# Substitutions in a minibinder against a Lactobacillaceae heavy metal-binding domain-containing protein

The target was a heavy metal-binding domain-containing protein from Lactobacillaceae, possibly a single domain of it.

Target sequence: MFMTTGGLNRTHAIQGILTATASTMLRSEKPDEFSLFDGLFEEVKQQLMKQAQENQADGLIEVRFNTEVVRMNVAPKFLVVHGYGTAVRFPDVKKTE

Starting minibinder sequence: MKEMIRRFLRAAEKDERPEQMRKNVLVMIALVQKAANMPSDSPEIRLFRRMNREINRVLAASGGPPNPESALQIIAIVRKHLQ

The two are predicted to dock like this:
Amino acid sequence: MFMTTGGLNRTHAIQGILTATASTMLRSEKPDEFSLFDGLFEEVKQQLMKQAQENQADGLIEVRFNTEVVRMNVAPKFLVVHGYGTAVRFPDVKKTE
Amino acid sequence: MKEMIRRFLRAAEKDERPEQMRKNVLVMIALVQKAANMPSDSPEIRLFRRMNREINRVLAASGGPPNPESALQIIAIVRKHLQ
């Protein structure tokens, strides 16, 4: 199972687009919001990998991530990471892997 | 979890600005996915799994993060299941 933000220069079949979204609520002032985003980023990557495995994909290509800070009012604040990518499968040529 | 999702649903339904509506929808998507991934087999968790599946189908069809049209579709999905 692989994941890349780029393309793939070998024969493959496109299975479709997978998405995953993670969020956390920030209840108070936090100077280390960036470390919270790192955790959300990893959670999204793990969810994409899990979905790819469940769909019997060999990997994900053209993976993209977006971050958002969302407020309903002054507080609480939500940190959100959204990721998506194209699930691909190689033809039954396992020996080339 | 339902009550927080309803808060974001109401906020998304009322906001005429596409950027803010999309942000509220993103939080709803994240909360639904979190609930759907819980290890429980309760009727409530099964509801969130159905919602999550329908939401992911919309996002796959639109090819990325929610746009104004897919965000409205996602709002309709959440409203349908949480009415």

All structures and binding effects described here were computed, and none was measured by experiment.

## 1. A11E and N24D

The paired substitutions A11E, in helix 1, and N24D, in helix 2, were predicted to be beneficial. A11 had made no consistent contact with the target, whereas E11 grazed target loop residue N73. D24 brushed target V70, much as N24 had. Elsewhere, the backbone of binder G64 gained a hydrogen bond to target H82. Neither substitution could be credited separately, and the mutant carrying both became the template.

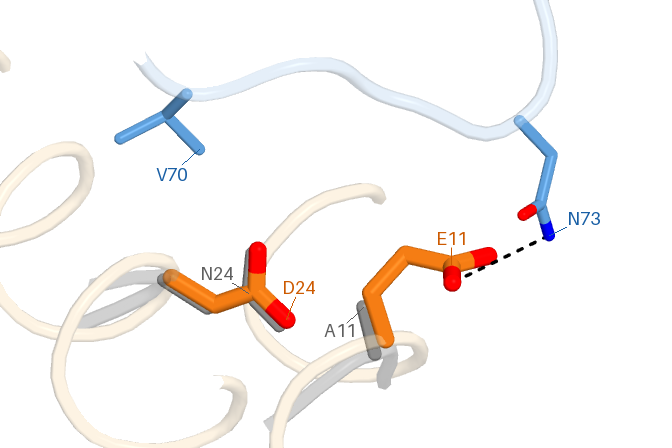
A11E and N24D near target V70 and N73, with old side chains in gray, new ones in orange and target residues in blue. These views use one predicted model apiece and draw its polar contacts as dashes; the description keeps to bonds found in a majority of the models.

## 2. A30N

The calculation strongly disfavored A30N. In the template, this helix 2 alanine rested against the target strand at T21, A22 and S23, but the mutant could not be placed on the target with confidence. A methyl group lets a helix lie close to a strand, and the larger, polar asparagine probably did not fit. The template kept A30.

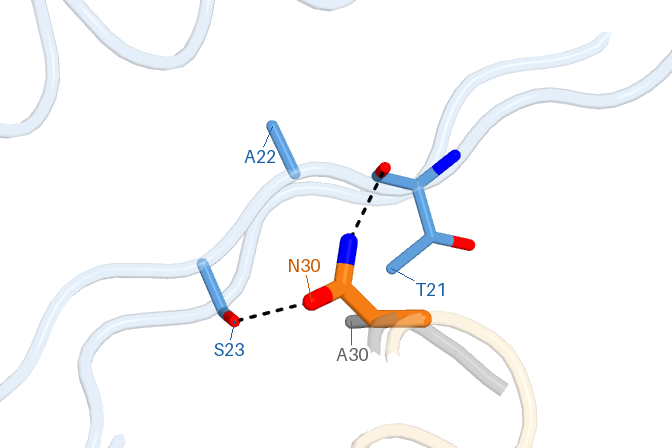
A30N with target T21, A22 and S23.

## 3. K34Y

K34Y made binding much less likely, by the model. K34, in helix 2, had donated a hydrogen bond to the backbone of target S23, and with tyrosine no reliable complex emerged. A rigid ring may have been unable to occupy the space through which the flexible lysine reached the strand. K34 stayed.

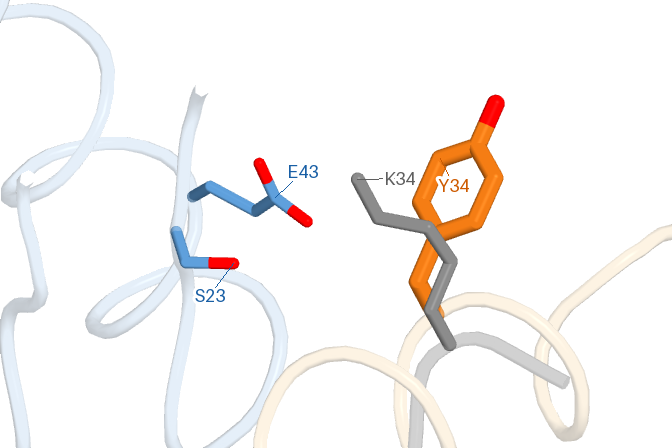
K34Y with target S23 and E43.

## 4. A60I

A60I, in helix 3, was predicted to be strongly deleterious. The alanine had only skimmed target I17, and the isoleucine mutant had no dependable binding mode. Although two isoleucines might seem natural partners, the light contact apparently did not mean there was room for a branched side chain. The substitution was dropped.

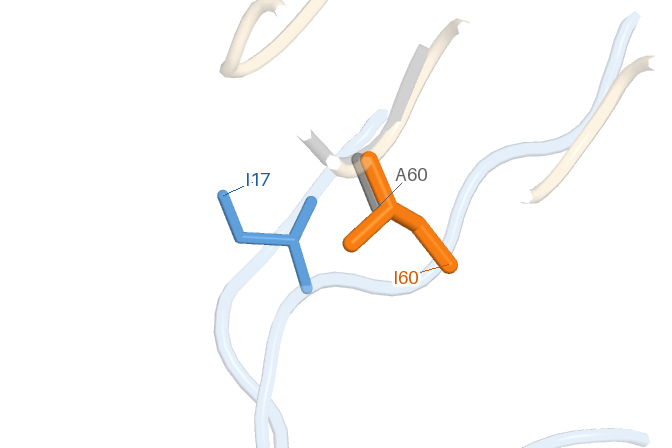
A60I with target I17.

## 5. R22F

The R22F mutant was predicted to bind more weakly than the template. R22, in helix 2, had formed a salt bridge with target E68, while F22 made no lasting contact. Binder P66 gained packing against target H82, but this apparently did not offset the loss of the charge pair. The template retained R22.

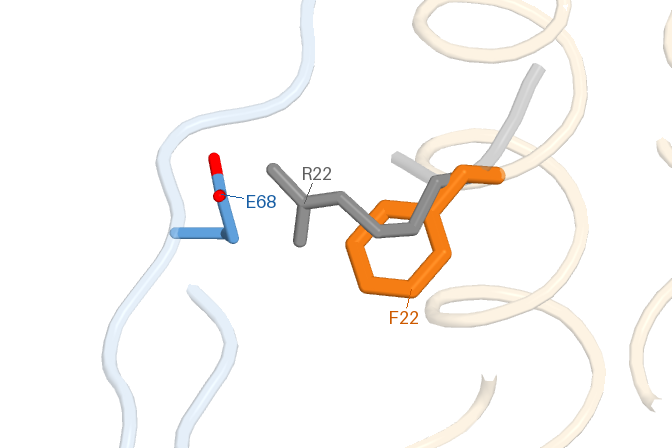
R22F with target E68.

## 6. F8L and E11A

Combining F8L with E11A, both in helix 1, was heavily disfavored by the calculation. F8 had packed against target M72 and F78, and E11 had lightly touched N73. The model found no convincing placement for the mutant. Shrinking both side chains may have loosened this helix's hold around the target loop, although this mutant alone could not apportion the effect. Neither substitution was kept.

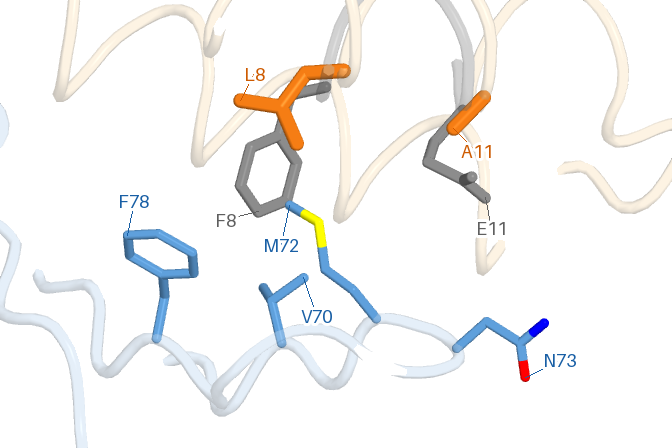
F8L and E11A with target V70, M72, N73 and F78.

## 7. A30V

With A30V, the binder was far less likely to bind, by the model. The close fit of A30 against target T21, A22 and S23 gave way to an uncertain pose. Valine is nonpolar, yet it fared as asparagine had, suggesting that size mattered here more than polarity. Its branching near the backbone also suits a helix less well. Alanine remained.

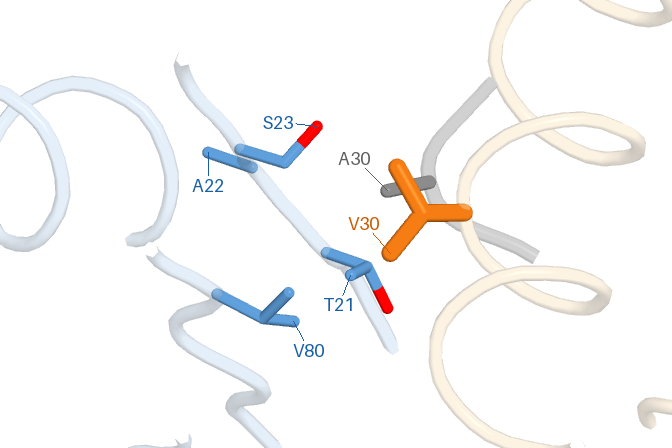
A30V with target T21, A22, S23 and V80.

## 8. A60M

The model predicted much weaker binding for A60M. Where A60 had just reached target I17, methionine left the complex without a well-defined arrangement. An unbranched, flexible side chain thus did no better than isoleucine, which pointed to limited space beside helix 3. The template was unchanged.

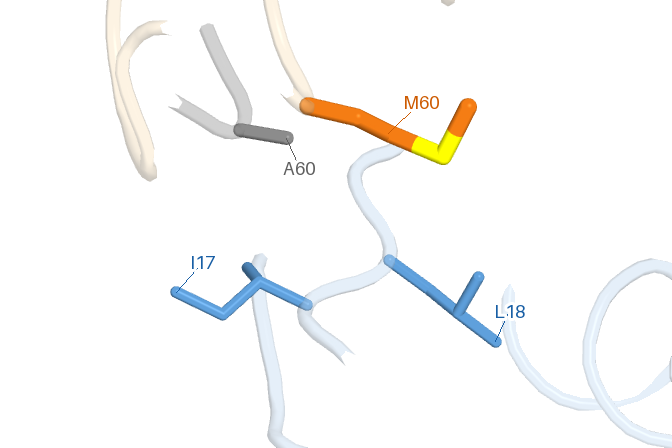
A60M with target I17 and L18.

## 9. F8L

On its own, F8L was predicted to be deleterious. L8 still packed against target M72 but no longer reached F78. The binder also lost the packing of M4 on target F78 and of R7 on target M72, along with the G64 backbone hydrogen bond to target H82. New packing of D24 on target M72 and of P65 on target H82 suggested that the binder had shifted.

The penalty was smaller than for mutant 6, implying that E11A had added to the damage there. F8 was retained.

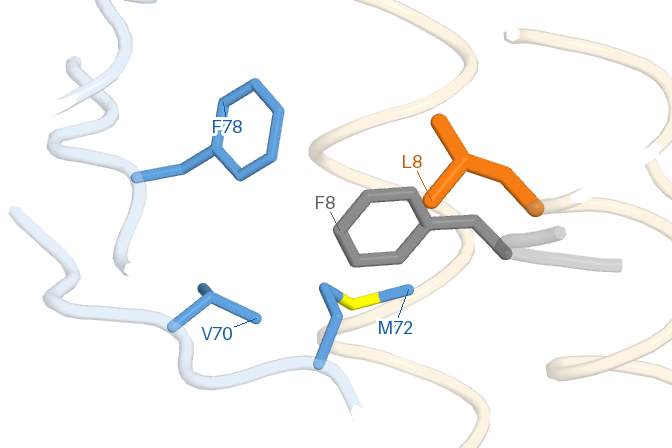
F8L with target V70, M72 and F78.

## 10. L59Y

L59Y was strongly disfavored by the calculation. L59, in helix 3, had lain against target T19, whereas the tyrosine mutant could not be docked reliably. The longer, rigid side chain and its hydroxyl probably could not be accommodated against this strand. The template kept leucine.

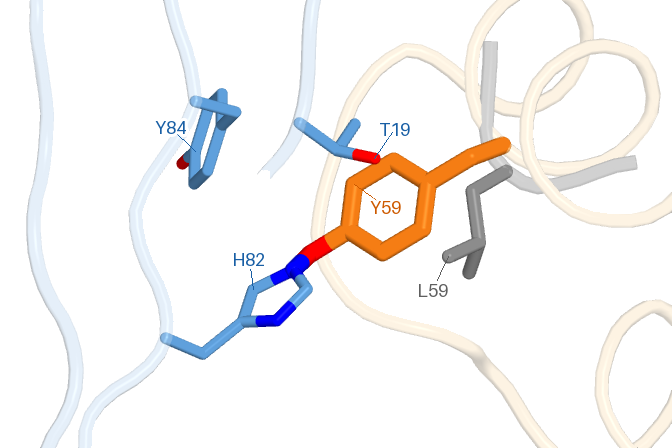
L59Y with target T19, H82 and Y84.

## 11. A30R

A large deleterious effect was predicted for A30R. The packing of A30 on target T21, A22 and S23 was again replaced by an unreliable pose. Polar, hydrophobic and charged replacements had now all fared badly, and each was larger than alanine, so crowding was the simplest explanation. A30 stayed in place.

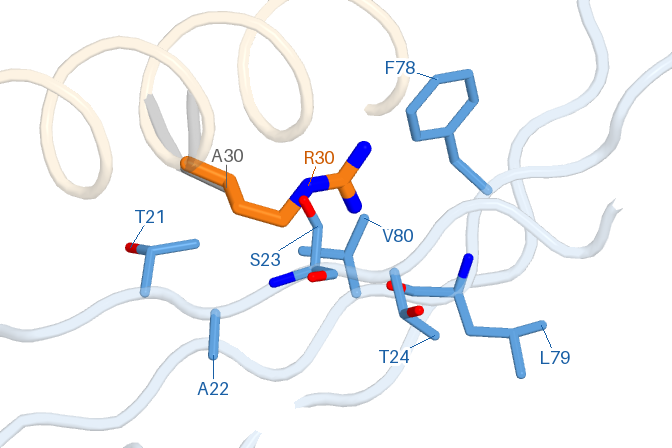
A30R laid onto the template's pose, with target T21, A22, S23, T24, F78, L79 and V80.

## 12. K34Q

Binding was predicted to weaken with K34Q. The hydrogen bond from K34 to the target S23 backbone disappeared, and Q34 found no stable partner. Glutamine can donate hydrogen bonds, but it is shorter than lysine and uncharged. Both replacements at this position suggested that lysine's reach or charge was useful, with tyrosine's bulk perhaps explaining its greater penalty. K34 was kept.

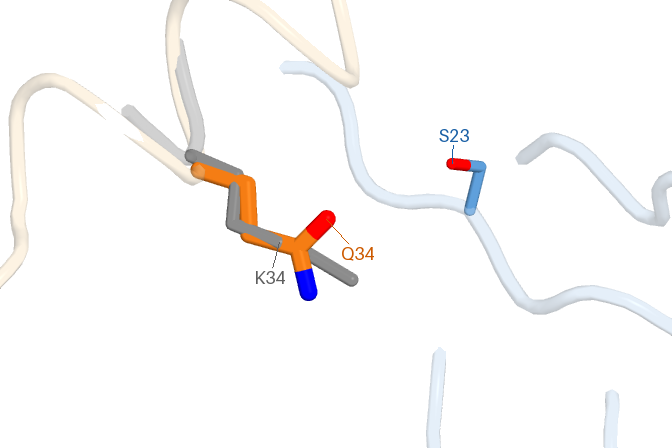
K34Q with target S23.

## 13. P65L

The calculation favored P65L, in a binder loop. Proline had packed against target Y84, and leucine kept that contact while extending to N66 and H82. Its projecting nonpolar side chain probably covered this part of the sheet more fully than the compact proline ring. This mutant became the template, carrying A11E, N24D and P65L.

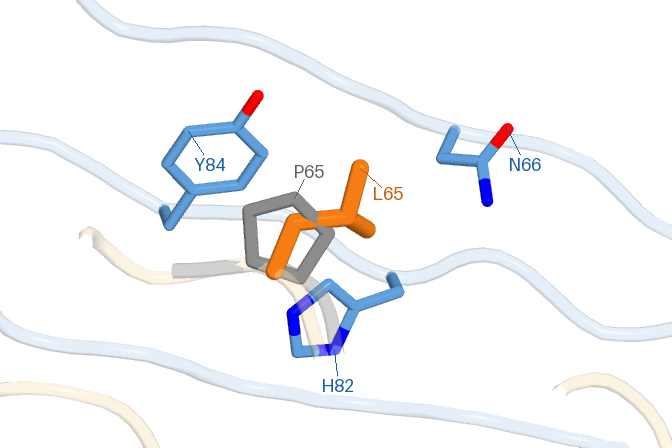
P65L with target N66, H82 and Y84.

## 14. F8L with L65 present

On the updated template, F8L was predicted to be neutral. As before, leucine held on to target M72 and lost F78, but this time binder E11 packed against target N73 and no other contacts were lost. The broader contact made by L65 may have steadied the binder enough to tolerate the smaller side chain. With no clear gain, the template kept F8.

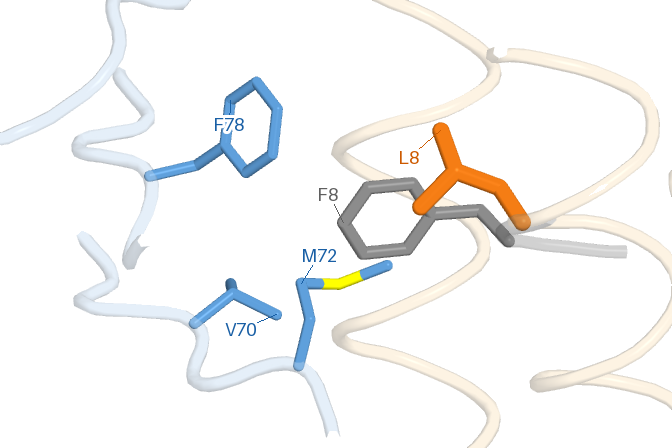
F8L in the L65 template, with target V70, M72 and F78.

## 15. R7L

R7L left predicted binding essentially unchanged. R7, in helix 1, had packed against target M72, while L7 made no persistent contact. The arginine contact therefore seemed dispensable, perhaps because binder F8 also covered M72. The substitution was not carried forward.

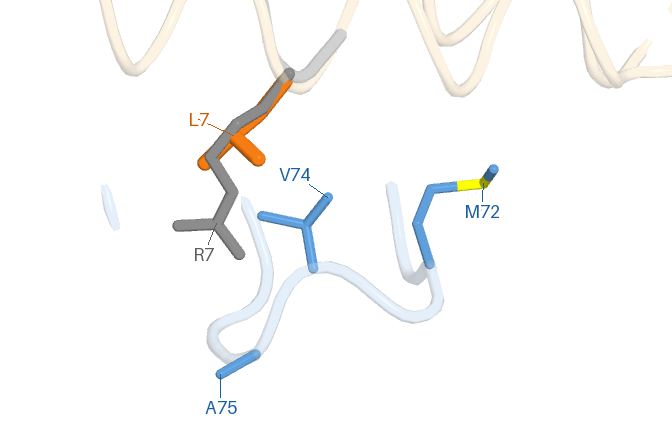
R7L with target M72, V74 and A75.

## 16. L31F

The L31F mutant was predicted to bind more tightly. L31, in helix 2, had only brushed target S23 and F78, whereas F31 packed against F78, plausibly because the broader ring bridged a gap to its aromatic partner.

Surrounding contacts also changed. Binder V27 gained packing on target M72, as did binder P66 on target H82. Packing was lost between binder M4 and target F78, binder E11 and target M72, and binder I29 and target T21. The benefit may have reflected this whole adjustment, and L31F joined the template.

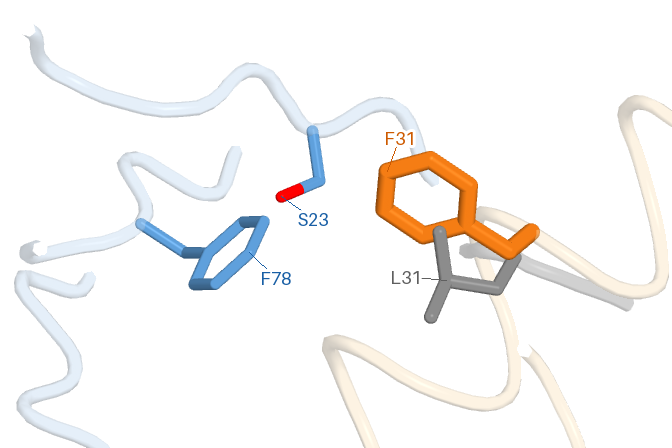
L31F with target S23 and F78.

## 17. G64H

G64H, in the binder loop, was predicted to be strongly deleterious. H64 preserved glycine's backbone hydrogen bond to target H82 and added both packing and a hydrogen bond with target Y84. Binder E11 also regained packing on target M72. However, binder L65 lost its contact with Y84, and binder K23 lost its packing and salt bridge with target E68.

The histidine seemed to displace its neighbor and disturb the wider fit, so its new contacts came at a high price. G64 remained.

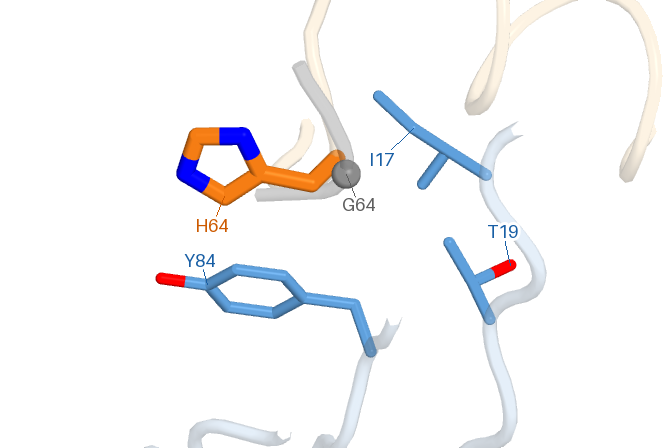
G64H with target I17, T19 and Y84.

## 18. E11F and L26E

Together, E11F in helix 1 and L26E in helix 2 made binding far less likely, by the model. E11 had lightly touched target M72, N73 and V74, and L26 had packed against target H82. The mutant yielded no trustworthy pose. E26 may have brought an unwelcome negative charge near target E68, or F11 may have crowded the target loop, but the two effects were not separated. Both substitutions were discarded.

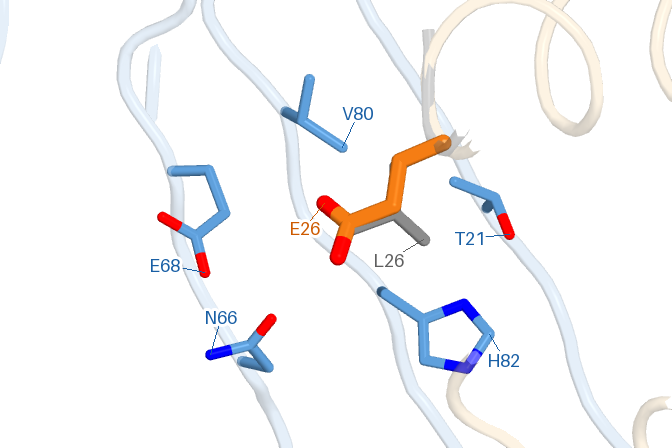
L26E laid onto the template's pose, with target T21, N66, E68, V80 and H82.

## The best design and what the predictions favored

The best design was mutant 16, carrying A11E, N24D, L31F and P65L. The calculation favored it strongly over the starting design, and its interface was modelled with confidence.

Final sequence: MKEMIRRFLREAEKDERPEQMRKDVLVMIAFVQKAANMPSDSPEIRLFRRMNREINRVLAASGGLPNPESALQIIAIVRKHLQ

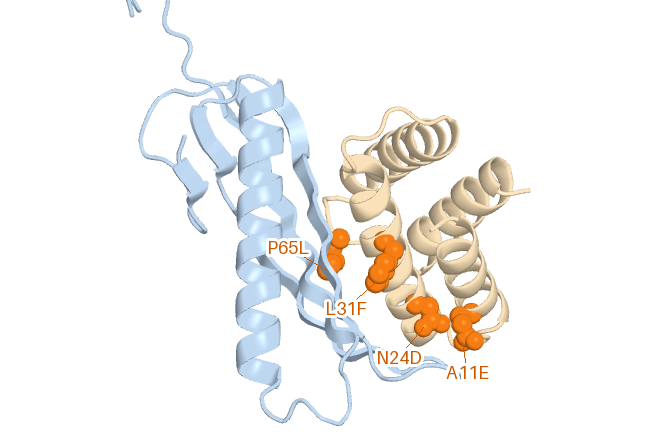
The final complex, with the target in pale blue, the binder in pale orange and side chains that differ from the start as orange spheres.

The predictions favored a binder that lay close to the target's strands, with helix 2 at the center of the interface. Alanine was preferred at binder position 30, against target T21, A22 and S23, and at position 60, beside target I17. Leucine suited position 59 over target T19 far better than tyrosine.

Larger nonpolar side chains were favored at two sites. On the target patch formed by V70, M72 and F78, binder F31 joined F8 and V27, although leucine could replace F8 in the P65L background. Around target N66, H82 and Y84, binder L65 packed alongside L26 and P66, while G64 supplied a backbone hydrogen bond to H82 without crowding its neighbor.

Among polar contacts, the model favored positive side chains facing target E68, provided by binder R22 and K23. It also preferred lysine at position 34, although that residue's hydrogen bond to target S23 was not among the final design's main contacts. Binder Q33, N37 and N56 hydrogen-bonded to the target T21 backbone, Q47 and T19, respectively, but were never varied. E11 and D24 were beneficial as a pair in the calculation, whereas R7 appeared replaceable.

The predictions argued against enlarging A30, A60 or G64, placing tyrosine at position 34 or 59, and giving up the salt bridges to target E68. They favored added bulk only where it appeared to fill available space without displacing the contacts that carried the interface.